User: What surface does this 64-residue minibinder cover on its target, molybdenum cofactor guanylyltransferase from Helicobacter?

Target: MPCVILSGGVSRRMGRLKQDLPFLDSTLANFQAKRLKDYFDSVYFSAKTPIVNAFLLPTILDSTLEINAPIFGLKSVLEELKSDVFVLSIDAPFFDDLCIKSLMQAFVGKGIFAKNTKIHPLLGIYPFSALEIINAQIHARDYKLMHLLEKIEADFVAISEDKTRNLNTPKDYAEACEFVEIEG

Starting binder: QLDLPEFDTIEDAVKFIVARMKEFFKQMKKDGLDITEEENWELFMDYAAELSAWLRKQYEKNLQ

The predicted pose of the binder on its target:
């Protein structure tokens, strides 16, 4: 099963620069590339522009410019790879190997995603069959991932809150850096 | 303006910009600057943006 690291840019500067910000001894993008390439036989980025990484992992381009929604990145990924795909947001560096393994072990051909106080549609497995549903949603101008997860009748795995932490704000990054410096 | 050395590999260039960003961040904390304040965050992001742009140019050269 290929793994795809989603780098869905937001319009804010944090979203555009986040991939190159420090995480441990590397950039966030390079950290994600390094740890995932040893776990999966094939790893890709999904982004609007090529992602800088020392492992020369390819980027599947999301060429959709008019609408900024993650469903378009998922469409491009499933069209290119023609496979079930393990999806992981670049924003979630704490989603570790044990979390990945728990989702992989519970996957039975339907979509499966991390869940705690909320569902995490960018931390899980999309079946290839989801592409047909994605195309129908986009045609209906419905870009909501939660609607997609309902239509594929997704399964869920309980994951602790600290494993699904996102780096979305200056505060999130500041807290993550202190944690990483203390732990490393 | 940053004087940036040449690197043989993208990995070395990545290590360099990470070290410089961490050093800048640590100096801000030592100066008592709260990075959750927008002014201070923007100061860090300006520095990071310069290093990020340089890294991207190095990467694009290696793709050609």
């Amino acid at each position: 099963m290929p793994c795809v690291i989603l780098s869905g840019g937001v319009s804010r500067r944090m979203g555009r620069l986040k991939q190159d910000l420090p995480f441990l001894d590397s950039t966030l993008a390079n950290f994600q590339a390094k740890r995932l390439k040893d776990y999966f036989d094939s790893v890709y980025f999904s982004a609007k522009t090529p992602i800088v990484n020392a492992f020369l992992l390819p980027t599947i381009l999301d060429s959709t410019l008019e609408i900024n929604a993650p469903i378009f990145g998922l469409k491009s990924v499933l069209e290119e790879l023609k496979s079930d795909v393990f999806v992981l947001s670049i924003d979630a560096p704490f989603f570790d190997d044990l979390c990945i393994k728990s989702l992989m072990q519970a996957f039975v051909g339907k979509g499966i995603f991390a869940k705690n106080t909320k569902i995490h549609p960018l931390l899980g497995i999309y079946p290839f069959s989801a592409l047909e549903i994605i195309n129908a949603q986009i045609h209906a101008r419905d870009y909501k991932l939660m609607h997609l997860l309902e239509k594929i009748e997704a399964d869920f795995v309980a994951i602790s809150e600290d494993k699904t932490r996102n780096l979305n704000t200056p505060k999130d990054y500041a807290e993550a850096c202190e944690f990483v410096e203390i732990e490393g | 303006q940053l004087d940036l050395p040449e690197f043989d590999t993208i990995e070395d260039a990545v290590k360099f910009i990470v070290a410089r960003m961490k050093e800048f961040f640590k100096q801000m904390k030592k100066d008592g600057l709260d990075i959750t304040e927008e002014e201070n965050w923007e100061l860090f992001m300006d520095y990071a943006a310069e290093l990020s742009a340089w890294l991207r140019k190095q990467y694009e050269k290696n793709l050609q």

Reply: Its two helices and their connecting loop cover the target from Arg13 to Asn30, a loop around Val52 and Ala54, and part of the C-terminal region beginning at Pro170. The surface mixes hydrophobic side chains with charges. Every structure here is modeled, and every verdict on binding is a prediction from that model, not a measurement.

User: What does Glu6→Tyr do in the binder?

Reply: Glu6 sits in a loop without lasting target contact. Predicted affinity is lower. Tyrosine finds no partner either, so the contacts leave this unexplained.

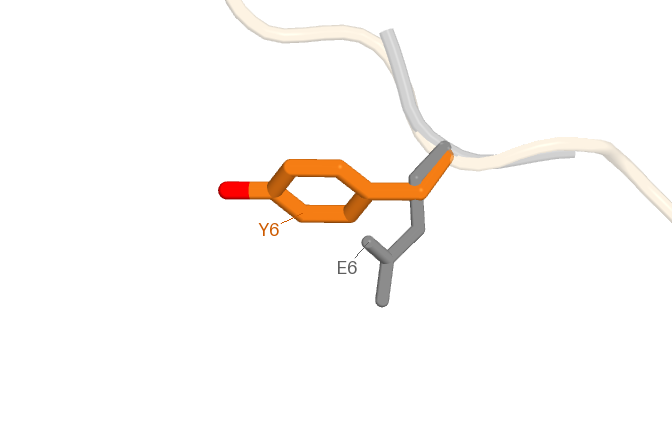
Glu6→Tyr, old side chain gray and new orange, with no target residue near enough to appear in blue. These views use one predicted model apiece and draw its polar contacts as dashes; the text counts only contacts that most of the models share.

User: And Met45→Trp + Leu55→Met + Arg56→Lys?

Reply: In helix 2, Met45 touches target Arg13, Met14, Leu17 and Leu21, while Leu55 and Arg56 meet target Val52. This mutant has much lower predicted affinity. The binder shifts, Trp45 trades target Arg13 and Met14 for Arg16 and Lys18, Met55 disengages, and Lys56 adds a salt bridge to target Asp20. Tryptophan may be too bulky, though its effect is not isolated.

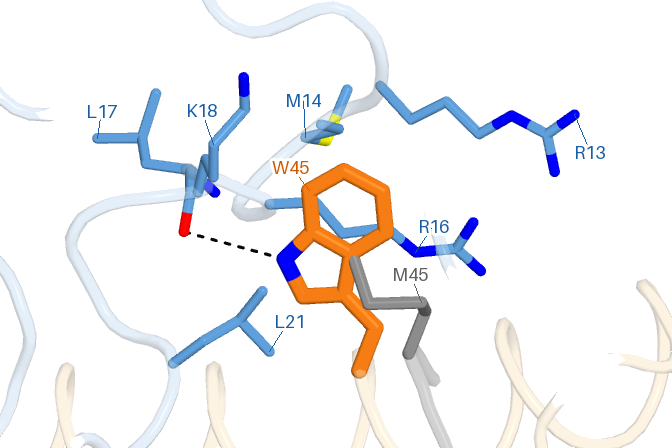
Met45→Trp among target Arg13, Met14, Leu17 and Leu21.

User: What about Met21→Ala?

Reply: Met21, in helix 1, rests against target Leu21 and Pro22. Predicted affinity falls far lower, and no reliable bound arrangement emerges. Alanine probably covers too little of this hydrophobic patch.

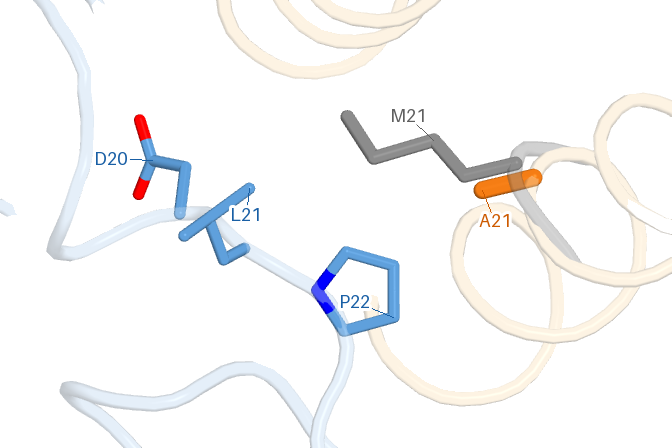
Met21→Ala beside target Asp20, Leu21 and Pro22.

User: How does Ile10→Leu + Tyr47→Lys + Tyr59→Gln fare?

Reply: Ile10 in helix 1 touches target Ala54; in helix 2, Tyr47 has no stable partner and Tyr59 meets target Val52. The result is much lower predicted affinity. Leu10 keeps its contact, Lys47 gains none, and Gln59 moves to target Leu56. Losing aromatic cover over the valine may contribute.

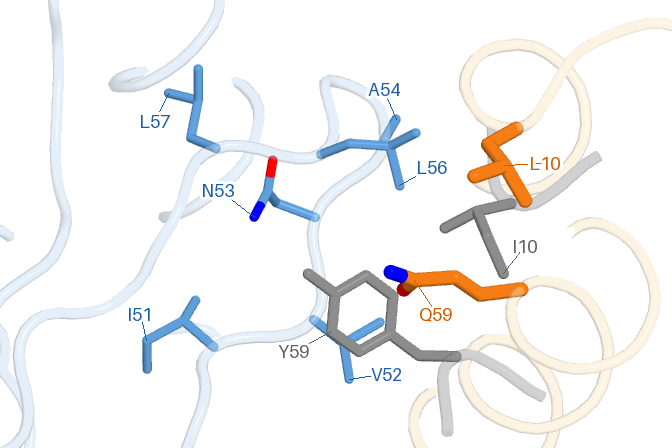
Tyr59→Gln and Ile10→Leu near target Val52, Ala54 and Leu56.

User: And Ile17→Val + Val18→Asn + Asp46→Ser?

Reply: In helix 1, Ile17 grazes target Asp20 and Thr27, and Val18 lies against target Ser26 and Thr27. Asp46, in helix 2, pairs with target Arg13. Predicted affinity is far lower, and the binder's placement is uncertain. Reduced hydrophobic packing and the missing charge could both matter.

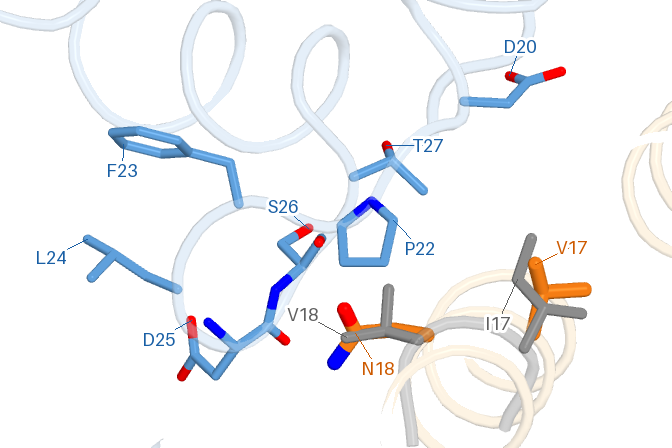
Val18→Asn and Ile17→Val near target Asp20, Ser26 and Thr27.

User: What happens with Glu11→Gln?

Reply: Glu11, in helix 1, touches target Ala54. Predicted affinity comes out much lower. Gln11 keeps that contact and adds a hydrogen bond to the alanine's backbone, while binder Val14 loses target Asn30. These differences hardly explain so large a drop.

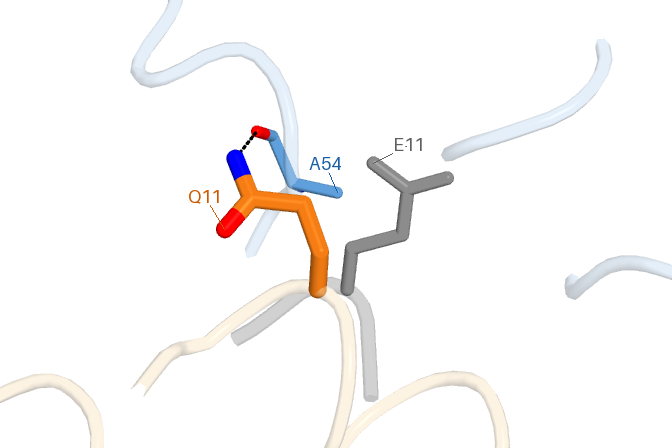
Glu11→Gln beside target Ala54.

User: And Leu55→Glu?

Reply: Leu55 leans on target Val52. The mutant's predicted affinity is far lower. Glu55 hydrogen-bonds to target Asn30 instead, the binder shifts, and its Phe44 leaves target Leu21. A charge probably suits the valine's nonpolar surface poorly.

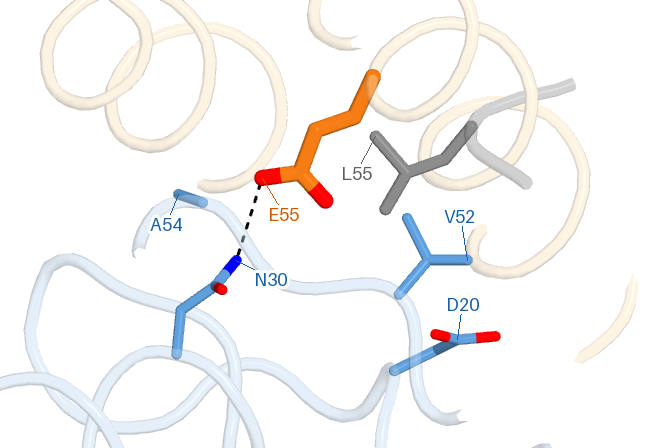
Leu55→Glu with target Asp20, Asn30, Val52 and Ala54.

User: What about Arg56→Gln?

Reply: Arg56 also lies along target Val52. Predicted affinity is lower. Gln56 touches target Arg16 instead, suggesting that the shorter side chain holds the valine's loop less well.

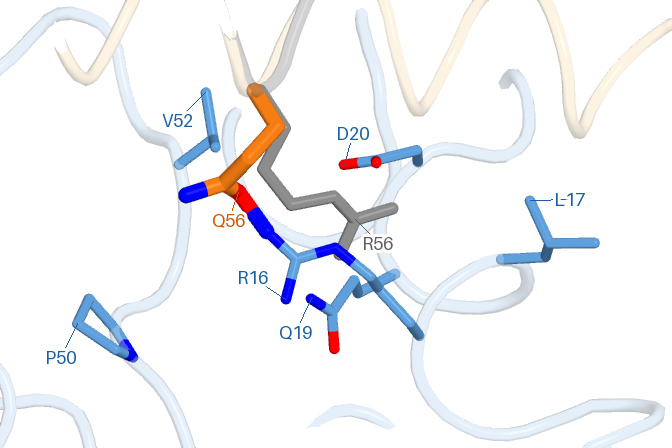
Arg56→Gln near target Arg16, Asp20, Pro50 and Val52.

User: And Glu42→Asp + Ser52→Arg + Tyr59→Leu?

Reply: Along helix 2, Glu42 forms a salt bridge with target Arg13, Ser52 hydrogen-bonds to target Asp20, and Tyr59 covers target Val52. Predicted affinity is much lower, with no dependable docking. Arginine may crowd the serine's site, but any of these changes could be responsible.

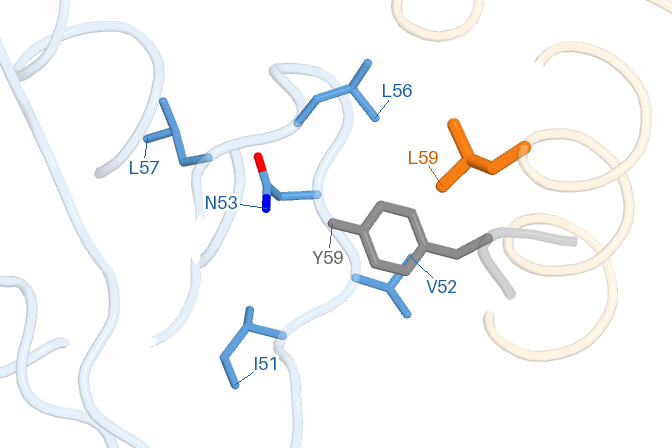
Tyr59→Leu near target Val52 and Leu56.

User: How about Glu6→Tyr + Phe7→Gln + Val14→Ile?

Reply: Loop residues Glu6 and Phe7 lack lasting target contacts, and Val14 in helix 1 touches target Asn30. Predicted affinity is higher, so this mutant replaces the starting design as the running best. Ile14 reaches target Ser26, Asn30 and Asn53, while Tyr6 and Gln7 stay unengaged. Isoleucine's extra carbon plausibly fills space at the interface, though it is not tested alone.

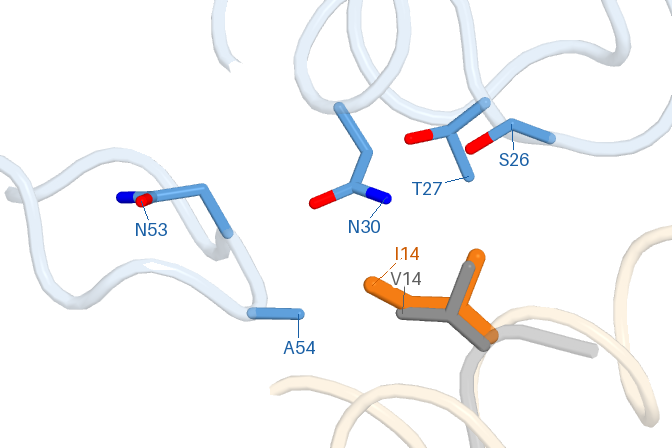
Val14→Ile with target Ser26, Asn30 and Asn53.

User: What does Ala19→Gly + Ala48→Val + Gln58→Ile do to that design?

Reply: Ala19 in helix 1 and Gln58 in helix 2 have no stable target partners; Ala48 in helix 2 brushes target Leu21. Predicted affinity drops far lower, and the binder cannot be placed reliably. Glycine may loosen its helix, or valine may crowd the interface.

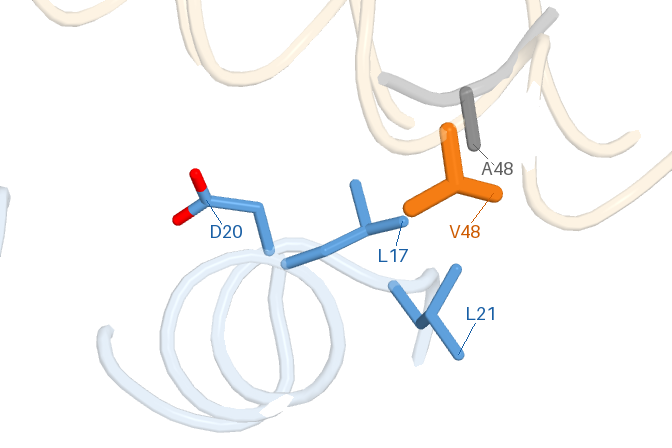
Ala48→Val, overlaid on the earlier pose, near target Leu17, Asp20 and Leu21.

User: And Asn62→Ala?

Reply: Asn62, near the end of helix 2, makes no lasting target contact. The change gives higher predicted affinity and joins the running best. Ala62 has no partner either; binder Ile35 regains an earlier contact with target Ala174, and binder Glu11 loses target Ala54. Alanine may stabilize the helix, but the contacts offer no clear explanation.

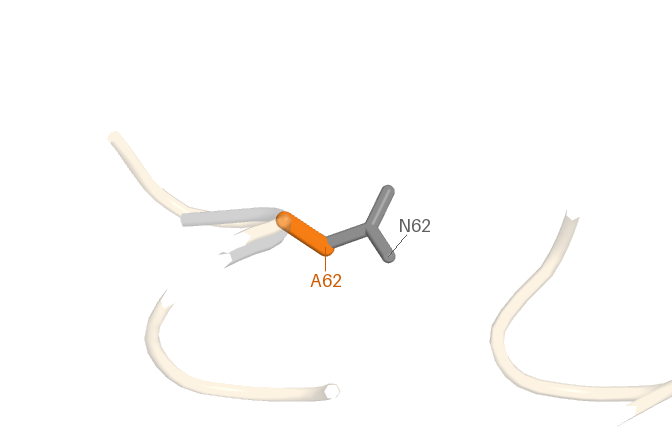
Asn62→Ala, with no target residue close enough to draw.

User: What about Gln7→Phe + Ile14→Val + Ile17→Phe?

Reply: In the running best, Gln7 is unengaged, Ile14 touches target Asn30, Asn53 and Ala54, and Ile17 meets target Thr27. Predicted affinity is lower. Phe17 adds target Asp20, but Val14 only skims the surface and binder Glu42 loses its salt bridge. That fits a preference for isoleucine at position 14, although the ring at 17 could also disturb the fit.

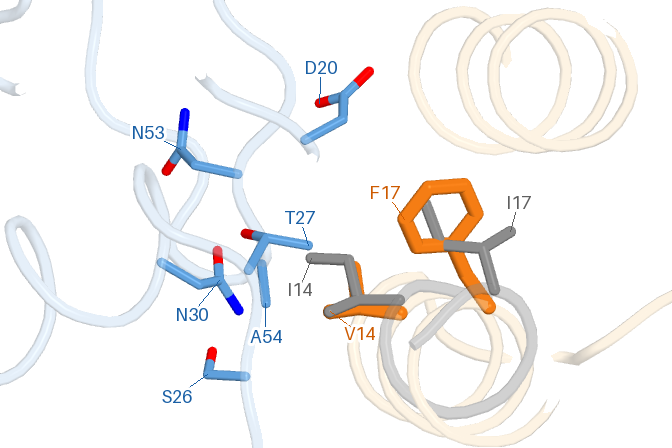
Ile14→Val and Ile17→Phe near target Asp20, Thr27, Asn30 and Ala54.

User: And Lys22→Met?

Reply: Lys22, in helix 1, lies against target Pro22 and Ile182 and hydrogen-bonds to the backbone of target Leu24. Much lower predicted affinity follows, without a trustworthy pose. Methionine lacks the amino group that makes this bond, a likely cause.

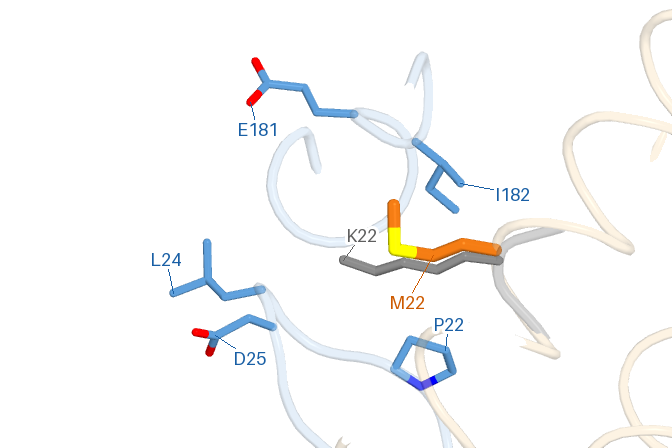
Lys22→Met, overlaid on the earlier pose, near target Pro22, Leu24, Asp25 and Ile182.

User: How does Leu63→Phe fare?

Reply: Leu63, at the tip of helix 2, just reaches target Leu56. Predicted affinity ends up lower. Phe63 settles against that leucine, but binder Ile35 and Met45 lose target Ala174 and Met14, respectively. The local gain may cost packing elsewhere.

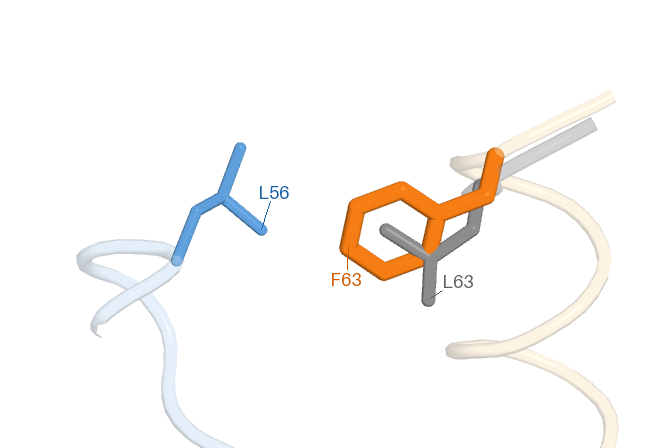
Leu63→Phe beside target Leu56.

User: And Asp3→Asn + Met21→Ala + Arg56→Gln?

Reply: Loop residue Asp3 has no stable partner, Met21 covers target Leu21 and Pro22, and Arg56 now hydrogen-bonds to the backbone of target Pro50. This mutant has lower predicted affinity. Asn3 stays unengaged, Ala21 keeps only the proline contact, and Gln56 loses the hydrogen bond. Both shortened side chains probably contribute, since each is also unfavorable alone in the starting design.

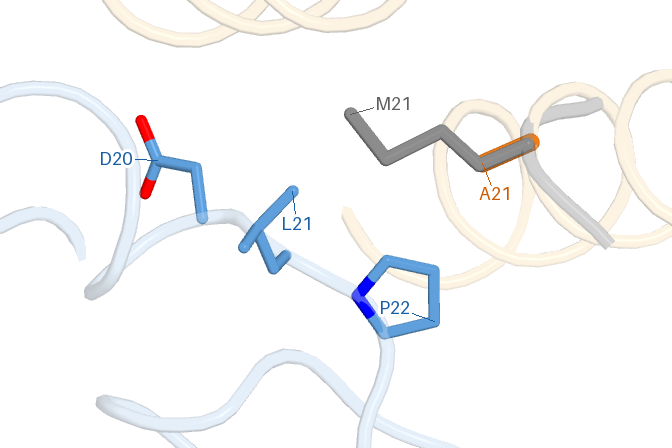
Met21→Ala near target Asp20, Leu21 and Pro22.

User: Which design is best overall, and what does this target want?

Reply: The best carries Glu6→Tyr + Phe7→Gln + Val14→Ile + Asn62→Ala, with higher predicted affinity than the start and a confidently modeled interface.

Final binder: QLDLPYQDTIEDAIKFIVARMKEFFKQMKKDGLDITEEENWELFMDYAAELSAWLRKQYEKALQ

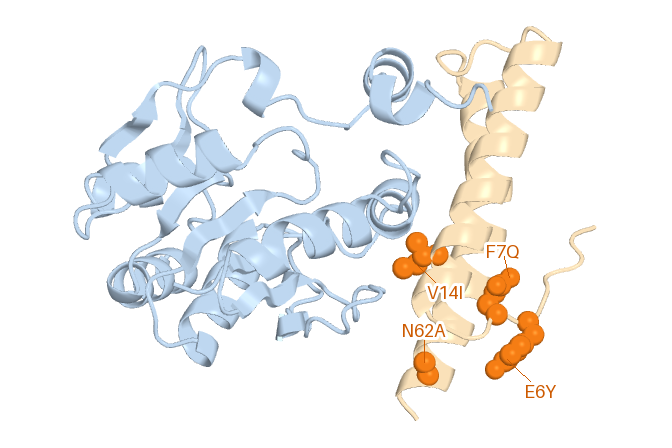
The final complex, target pale blue and binder pale orange, with changed side chains as orange spheres.

The predictions favor a hydrophobic center, with binder Met21, Trp41, Phe44 and Met45 gathered around target Leu21, and binder Phe25 against the target's C-terminal residues. Of these, only Met21 is probed alone, and methionine is preferred to alanine. Target Val52 appears to want nonpolar cover from binder Leu55 and Tyr59. Along helix 1, branched hydrophobic side chains suit positions 10, 14, 17 and 18, with isoleucine the likely preference at 14.

Among polar contacts, the predictions favor binder Lys22 and Arg56, long donors that reach the target's backbone. Acidic binder residues at 42 and 46 facing target Arg13, and a small donor at 52 facing target Asp20, also look worth keeping, though that evidence comes from combined changes. Off the interface, alanine is favored over asparagine at 62.

They argue against glutamate at binder position 55, methionine at 22, and glutamine at 11 or 56. Mutants with larger aromatics at 17, 45 or 63 also have lower predicted affinity despite new contacts, so each added contact needs weighing against what the rest of the interface loses.